The target was the ribonuclease VapC from the DPANN group.

Target sequence (residues cited without a prefix): MTLLLDTSVLIAIEKKEAHIKEKLNQIRKQHQTIPAISLITYTEMITGYKKREIKNQEKAIGFLNNFTFLPATKETATILANLKYTYDQKGNTPSLADLFIAAQAKEHHLTLITKDKDFERIDEIDKIILA

Starting antibody Fv (heavy chain H: and light chain L:, each numbered sequentially): VH: DVQLQESGPSLVKPSQTLSLTCSVTGDSIAFMSSSWIRKFPGNRLEYMGYVNPNGKTYYNPSLKSRISITRDTSKNQYYLDLNSVTTEDTATYYCANRYLVYWGQGTLVTVSA VL: DIVLTQSPATLSVTPGNSVSLSCRASQSVGGDLHWYQQKSHESPRLLIKYYGFRASGIPSRFSGSGSGTDFTLSINSVETEDFGMYFCQQGFSKIYTFGGGTKLEIK

Predicted starting complex, target first:
Amino acid sequence: MTLLLDTSVLIAIEKKEAHIKEKLNQIRKQHQTIPAISLITYTEMITGYKKREIKNQEKAIGFLNNFTFLPATKETATILANLKYTYDQKGNTPSLADLFIAAQAKEHHLTLITKDKDFERIDEIDKIILA
Amino acid sequence: DVQLQESGPSLVKPSQTLSLTCSVTGDSIAFMSSSWIRKFPGNRLEYMGYVNPNGKTYYNPSLKSRISITRDTSKNQYYLDLNSVTTEDTATYYCANRYLVYWGQGTLVTVSA
Amino acid sequence: DIVLTQSPATLSVTPGNSVSLSCRASQSVGGDLHWYQQKSHESPRLLIKYYGFRASGIPSRFSGSGSGTDFTLSINSVETEDFGMYFCQQGFSKIYTFGGGTKLEIK
Repeated sequence: MTLLLDTSVLIAIEKKEAHIKEKLNQIRKQHQTIPAISLITYTEMITGYKKREIKNQEKAIGFLNNFTFLPATKETATILANLKYTYDQKGNTPSLADLFIAAQAKEHHLTLITKDKDFERIDEIDKIILA
Repeated sequence: DVQLQESGPSLVKPSQTLSLTCSVTGDSIAFMSSSWIRKFPGNRLEYMGYVNPNGKTYYNPSLKSRISITRDTSKNQYYLDLNSVTTEDTATYYCANRYLVYWGQGTLVTVSA
Repeated sequence: DIVLTQSPATLSVTPGNSVSLSCRASQSVGGDLHWYQQKSHESPRLLIKYYGFRASGIPSRFSGSGSGTDFTLSINSVETEDFGMYFCQQGFSKIYTFGGGTKLEIK
């Protein structure tokens, strides 16, 4: 099973947060696949690099190349529309970015690893929410 | 590659508890939802329930007073207990992941006196 | 419960001909409708995801379509290995449900 990591987890990895690294190492010992990142996660990371005006963006982008990038597809769009319709009916809809991440997790049968508690209410996906 | 395999008795007497084990290799059940499905004689499929990575369970309302799904993440196994069985519980039982992409081979359990 | 009604219950076809199998949902499933094949003594095999997207490794003679409550699995030029049971499944609700199945058999 391939894992899907979001921006919150990628930032924690870049900052070398010990507890996140330990949890991810435990998870990775139990399966050997390269983790995936959403189009949204890639976008957010690049945006952050641009805002911080880091000296070597090419090296920072190289960090992102350690992950499998998930492009948008018509299947992604179909699942996203289903999720948005469902949560619009319930009220209090998750952000489109969060629903997009969830859609790619469903599309590729992935487990989302995140620090963002907002994903707890998205029942359609498997997720592990890190403290 | 993810593989699932059911094990347990092939014959259970009425009023007893049907207990099955799913052994999983190629991925950890600590990080994926794990489900049970059954197929009755006559080819009707029933989704019985699942347990998610945080240990929370969801059961088919038709079974909720009789069904228990548990797991042992250290053994990478999860379990079905179905209490107070009758002949109507005779079926082929499958374990599968939540997305119903990976299935076990199935095990026939007959309930008879 | 979301009830899925499959028709016909049995479909007899000569290899080389094309067929369509129907699945109707009792309420909208938001396109969260999937198709499975099950041959004798095998576990179900995912064919079509989200009504229209072939699963990995599925031959192009299988296609799916539909919207809302009405869904179709099409098999173009049926081959002898295609005979068996076909089930639709909805993933919209927390507890999934399956259609009653269509048996595809040789004419």

Every structure and outcome here came from a model's prediction, and none from an experiment.

The first variant changed H:aspartate 27 to methionine, in CDR-H1, and was predicted to bind about as well as its parent, the starting design. The aspartate had rested against Met1 and hydrogen-bonded to its backbone, whereas the methionine lay against Thr2 and His31. One set of contacts apparently substituted for the other, and the parent stayed.

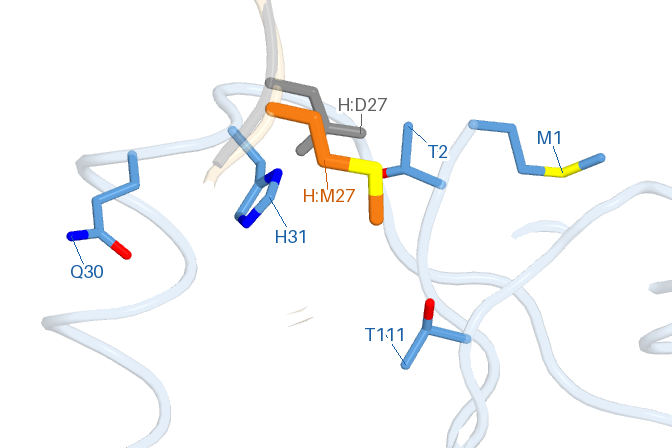
H:aspartate 27 to methionine near Met1, Thr2 and His31, with the old side chain gray, the new one orange and target residues blue. In every panel, a dashed line is a polar contact in that particular model; the discussion ignores those that don't recur across predictions.

Together, H:phenylalanine 31 to leucine, H:tyrosine 99 to glutamine and L:phenylalanine 53 to glycine boosted predicted binding, and this variant became the parent. H:Leu31 kept the contact with Ile27 and the backbone hydrogen bond to Thr111 but let go of Gln30 and Ile128. H:Gln99 stayed against His109 and bonded to the backbone of Lys106, where the tyrosine had bonded to that of Asp126. L:Gly53 largely gave up the ring's contacts with Lys74, Glu75 and Thr78.

Meanwhile, H:Arg98 left Asp123 and Asp126 for Met1, Thr2 and His109. Removing three aromatic rings may have let the binder settle differently, though no single edit could take the credit.

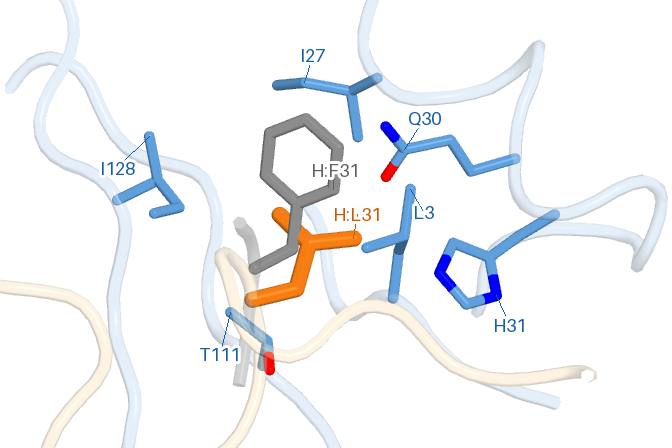
H:phenylalanine 31 to leucine, with Ile27, Gln30, Thr111 and Ile128.

Where H:proline 53 to asparagine, H:arginine 98 to isoleucine and L:aspartate 32 to glutamate were combined, predicted affinity fell sharply. H:Asn53 added a hydrogen bond to the Lys127 backbone, and L:Glu32 kept the salt bridge to Lys106 while reaching Asn82. H:Ile98, however, lost the arginine's hold on Met1, Thr2 and His109. That was a plausible cause, since isoleucine is short and has no side-chain hydrogen-bond donors, but it was not tested alone.

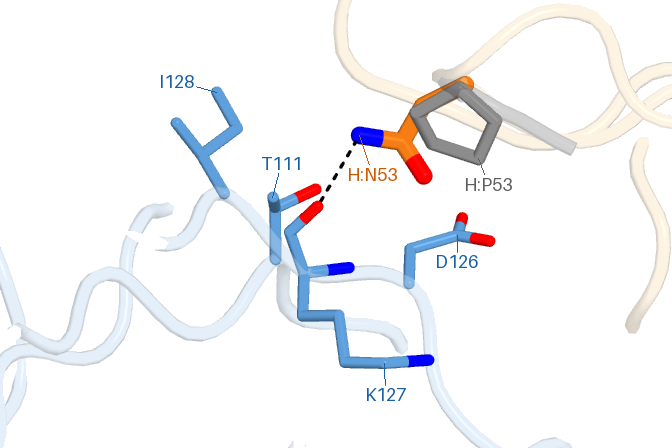
H:proline 53 to asparagine, with Asp126, Lys127 and Ile128.

Next came L:lysine 94 to isoleucine, in CDR-L3. This variant was predicted to bind tighter than the parent and replaced it. The lysine's salt bridge to Asp123 gave way to packing against Asp123 and Glu124, and H:Gln99 lost its contacts. CDR-H2 gained three interactions: H:Lys56 formed a salt bridge with Asp123, H:Tyr58 hydrogen-bonded to the same residue, and H:Asn54 bonded to the Lys127 backbone. Removing one partner of Asp123 seemed to have freed it for a better arrangement.

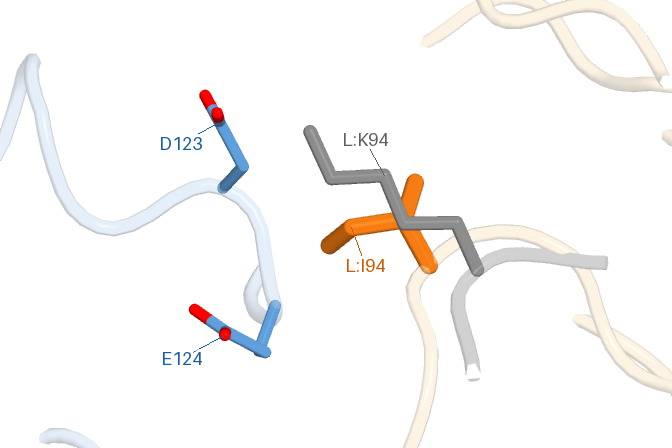
L:lysine 94 to isoleucine beside Asp123 and Glu124.

In this binder, L:glycine 31 to serine greatly reduced predicted binding. The CDR-L1 glycine had only grazed Thr78, and the serine pressed against it. The neighboring L:Gly30 lost its backbone hydrogen bond to Asn82, and the H:Asn54 bond went too. The loop probably lay too close to this target helix to accept even a small side chain.

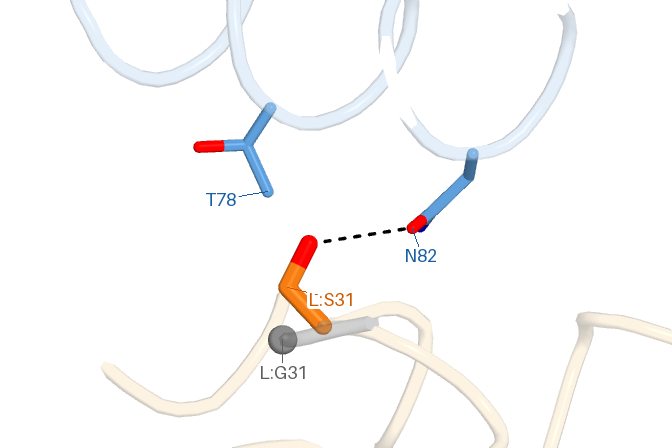
L:glycine 31 to serine, with Thr78 and Asn82.

With L:glycine 53 to tyrosine, in CDR-L2, predicted affinity dropped steeply. The ring lay against Lys74, Glu75 and Thr78, much as the original phenylalanine had, and added hydrogen bonds to Thr78 and the Lys74 backbone. Yet all three recently gained CDR-H2 interactions disappeared. A bulky residue here may have shifted the whole binder, buying local contacts at the cost of distant ones.

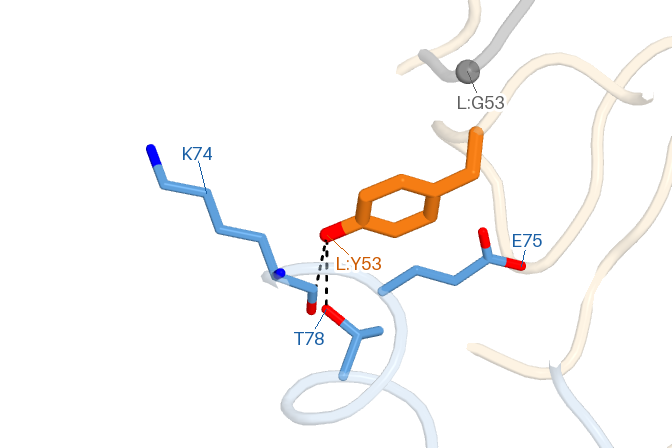
L:glycine 53 to tyrosine, with Lys74, Glu75 and Thr78.

Another variant combined H:isoleucine 29 to valine, L:glycine 30 to leucine and L:phenylalanine 92 to tyrosine, and was expected to bind far more weakly than the parent. H:29 had no lasting target contact in either form. L:Leu30 kept the backbone bond to Asn82 and added packing against Asn82 and Tyr85. L:Tyr92 gave up the phenylalanine's contact with Asn82 and only brushed Tyr85 and Thr86. The two larger side chains may have crowded the same stretch of helix.

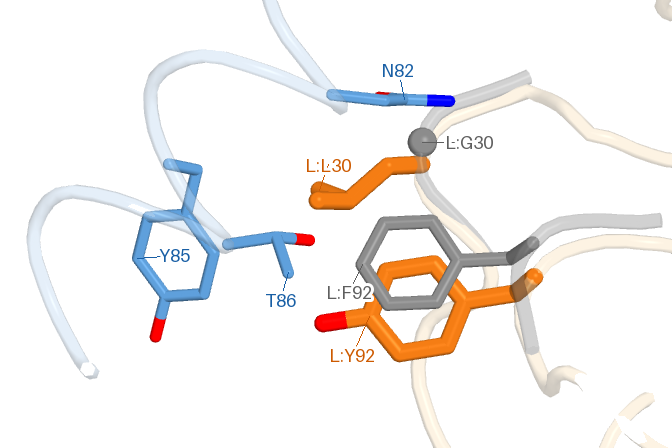
L:glycine 30 to leucine and L:phenylalanine 92 to tyrosine, with Asn82, Tyr85 and Thr86.

Making H:leucine 31 to valine, H:lysine 56 to proline and H:tyrosine 58 to proline together cut predicted binding severely. No reliable pose emerged, so the new contacts were unknown. In the parent, the leucine had touched Ile27 and His31, while the lysine and tyrosine both held Asp123. Proline could supply neither of those polar interactions and might also have distorted CDR-H2.

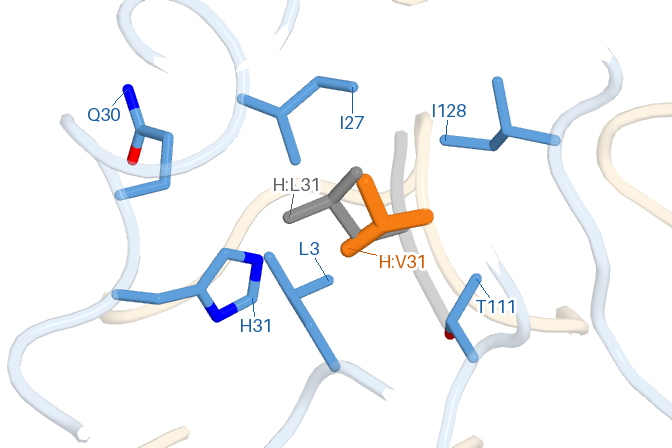
H:leucine 31 to valine, with Ile27, His31 and Thr111.

When L:glycine 30 to leucine was made alone, predicted affinity again fell a long way. As before, the leucine kept the backbone bond and lay against Asn82 and Tyr85, while H:Asn54 lost its bond to Lys127. This edit was therefore enough to do harm without its earlier companions. Glycine's small size or backbone freedom apparently mattered more than added packing.

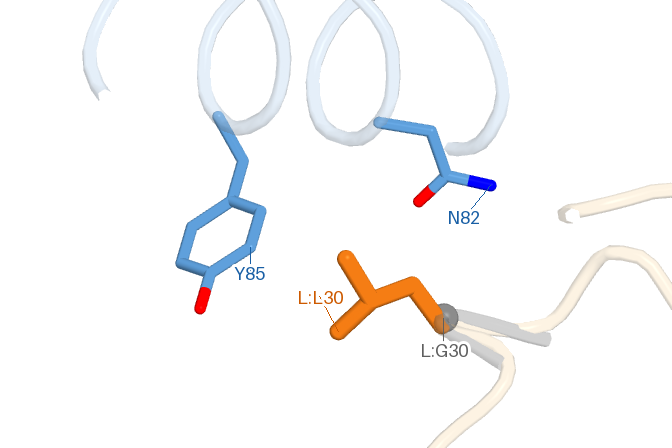
L:glycine 30 to leucine beside Asn82 and Tyr85.

The variant carrying H:aspartate 27 to tyrosine, H:methionine 32 to serine and L:valine 29 to tyrosine was modelled as binding much more weakly than the parent. Both tyrosines barely reached the target, like the residues they replaced. The clearest local change was at H:32, where methionine had packed against Thr2 and Thr111 and the shorter serine only skimmed Thr111 and Asp126. H:Arg98 also lost its Met1 bond, and H:Asn54 and H:Lys56 lost their partners. The methionine may have steadied this region, though its role was not isolated.

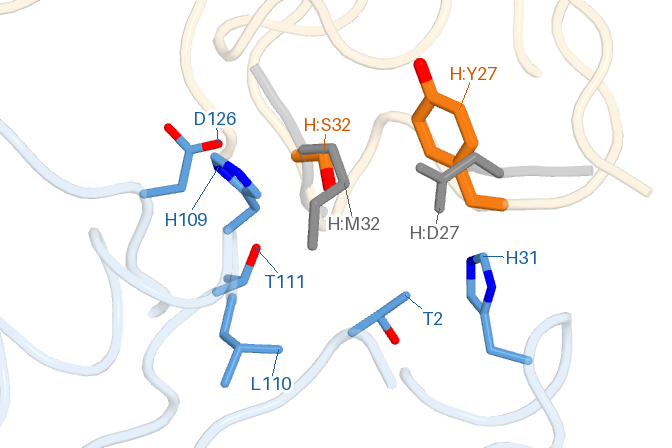
H:methionine 32 to serine and H:aspartate 27 to tyrosine, with Thr2, His31, Thr111 and Asp126.

On its own, H:tyrosine 50 to asparagine reduced predicted binding. This CDR-H2 tyrosine had only a glancing contact with Asp123, and the asparagine had no steady one. So small a change explained little, but H:Asn54 again lost its bond, suggesting that the ring helped support the loop.

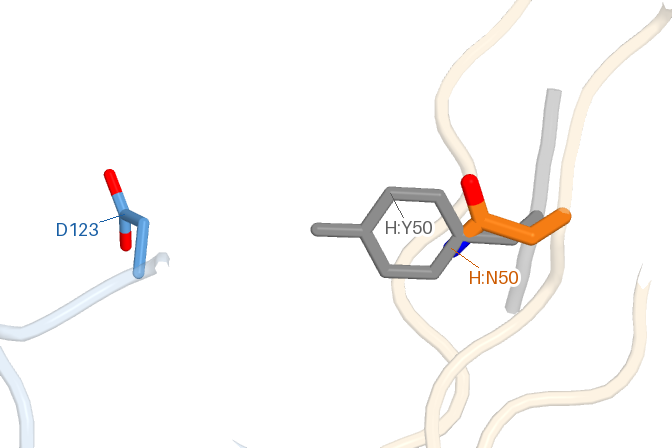
H:tyrosine 50 to asparagine near Asp123.

Where H:serine 33 to aspartate, L:glycine 31 to tryptophan and L:tyrosine 50 to leucine were made, predicted affinity plunged, and the model found no dependable pose. Each edit carried a risk. The aspartate put negative charge where serine had hydrogen-bonded to Asp126. The tryptophan occupied a position that had not tolerated even serine, and the leucine replaced a ring that had rested on Glu75 and Ile79.

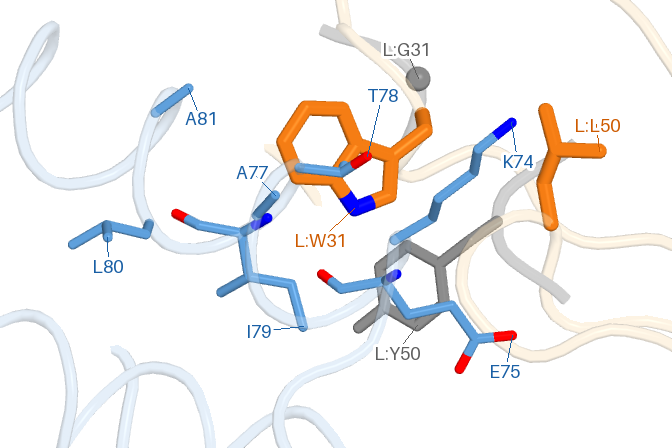
L:glycine 31 to tryptophan and L:tyrosine 50 to leucine, laid onto the parent's pose near Glu75, Thr78 and Ile79.

The single edit H:serine 33 to tyrosine gave a variant predicted to bind far more weakly than the parent. Serine had held Asp126 through both its backbone and its hydroxyl. Tyrosine kept only the backbone bond of that pair, packed against Ile125 and Asp126, and reached the backbones of Asp123 and Ile125. H:Lys56 lost its salt bridge, and H:Arg98 lost its bonds to Met1 and Thr2. The ring was probably too large for a site suited to a small hydrogen-bond donor.

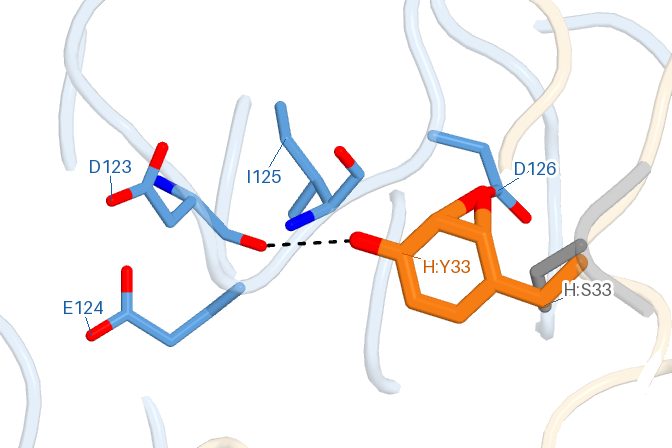
H:serine 33 to tyrosine, with Asp123, Ile125 and Asp126.

In combination, H:serine 33 to aspartate, H:arginine 98 to lysine and L:lysine 49 to glutamate greatly lowered predicted binding. With no trustworthy pose, only the parent offered clues. The aspartate would again have faced Asp126, and the framework edit at L:49 would have turned a salt bridge with Glu75 into a pairing of like charges. Lysine at H:98 kept the charge but offered fewer donors for Met1, Thr2 and His109.

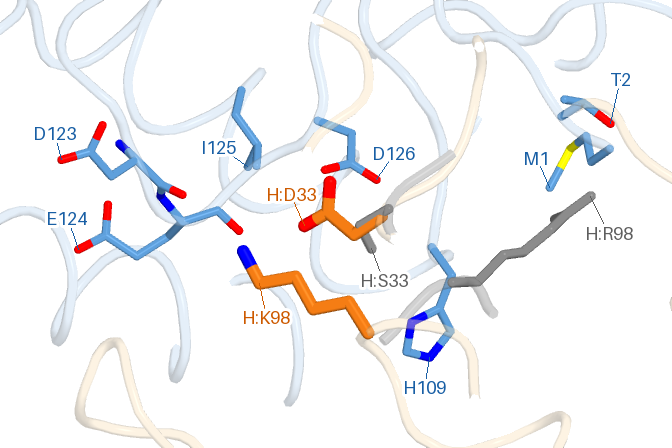
H:arginine 98 to lysine and H:serine 33 to aspartate, laid onto the parent's pose near Met1, Thr2, His109 and Asp126.

With H:serine 33 to asparagine, H:proline 53 to leucine and L:valine 29 to alanine, predicted affinity sank far below the parent's. H:Asn33 preserved both bonds to Asp126, H:Leu53 spread from Asp126 onto Lys127 and Ile128, and L:29 still just grazed Asn82. However, H:Asn54, H:Lys56 and H:Tyr58 all lost their polar contacts. Extra bulk near Asp126, or the loss of proline's rigidity, may have displaced CDR-H2.

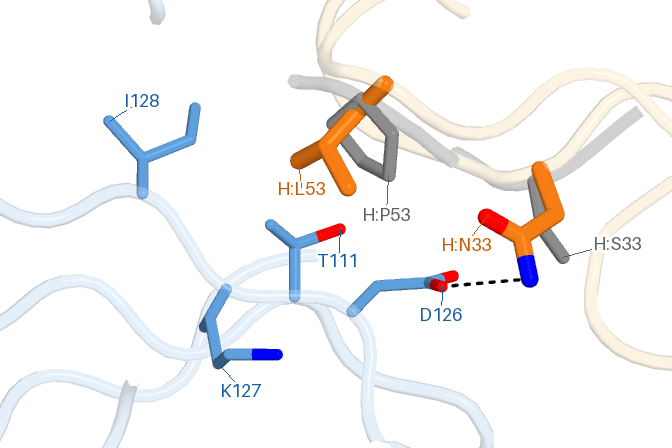
H:proline 53 to leucine and H:serine 33 to asparagine, with Asp126, Lys127 and Ile128.

Changing L:aspartate 32 to serine produced a variant expected to bind more weakly than the parent. The salt bridge to Lys106 vanished, leaving a faint contact with Asn82. L:Gly91 also lost its backbone bond to Lys106, and H:Asn54 and H:Lys56 came away from the target. New bonds from H:Gln99 and L:Lys49 to the target backbone evidently did not compensate, which suggested that Lys106 was best met by an acidic partner.

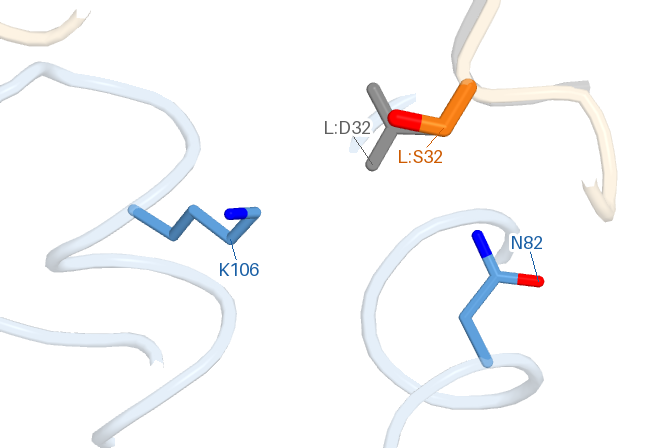
L:aspartate 32 to serine, with Asn82 and Lys106.

In this binder, H:glutamine 99 to arginine, in CDR-H3, boosted predicted binding and was kept. Neither side chain made steady contact with the target, so the contacts did not explain the gain. An effect on loop shape or longer-range electrostatics was possible but unproven.

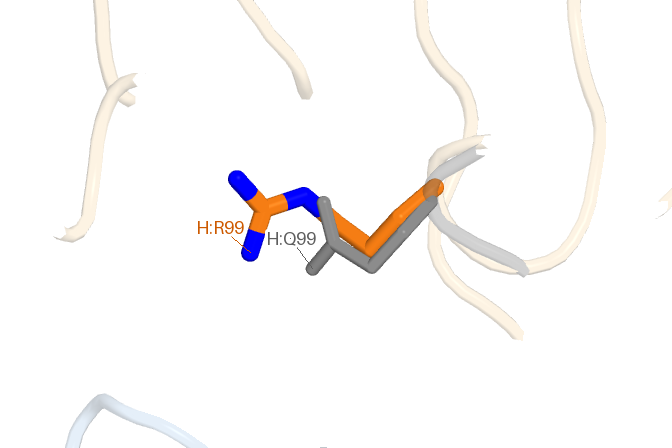
H:glutamine 99 to arginine, with no target residue close enough to be drawn.

That variant was the best overall, with a confidently modelled interface and far better predicted binding than the start. It carried H:phenylalanine 31 to leucine, H:tyrosine 99 to arginine (by way of glutamine), L:phenylalanine 53 to glycine and L:lysine 94 to isoleucine.

Final design: VH: DVQLQESGPSLVKPSQTLSLTCSVTGDSIALMSSSWIRKFPGNRLEYMGYVNPNGKTYYNPSLKSRISITRDTSKNQYYLDLNSVTTEDTATYYCANRRLVYWGQGTLVTVSA VL: DIVLTQSPATLSVTPGNSVSLSCRASQSVGGDLHWYQQKSHESPRLLIKYYGGRASGIPSRFSGSGSGTDFTLSINSVETEDFGMYFCQQGFSIIYTFGGGTKLEIK

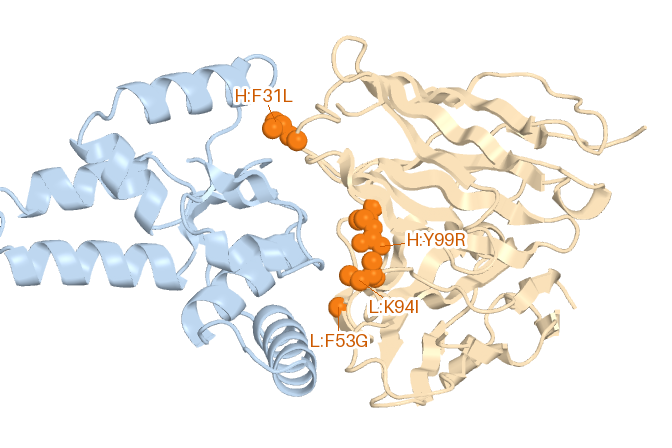
The final complex, with the target pale blue, the binder pale orange and side chains that differ from the start as orange spheres.

The predictions favored a binder that met the target's charged residues with well-placed partners. Around Asp123 and Asp126, that meant a small donor at H:33, lysine at H:56, tyrosine at H:58 and nonpolar isoleucine at L:94. The bond from H:Asn54 to the Lys127 backbone was a useful sign of fit, vanishing in many variants predicted to be weaker. Lys106 suited an acid at L:32, and Glu75 paired with lysine at L:49.

Elsewhere, the best model used arginine's reach at H:98 to hold Met1, Thr2 and His109, with leucine at H:31 against Ile27 and methionine at H:32 against Thr2 and Thr111. Arginine was preferred to glutamine at H:99. Along the helix from Glu75 to Asn82, L:Tyr50 and L:Phe92 supplied packing, while L:30, L:31 and L:53 did best as glycine.

The predictions argued against adding bulk at those glycines or at H:33, shrinking H:Tyr50 and, less directly, placing acids opposite Asp126 or Glu75. Extra contacts at an edited residue were a poor guide, since they often came at the expense of interactions elsewhere in the interface.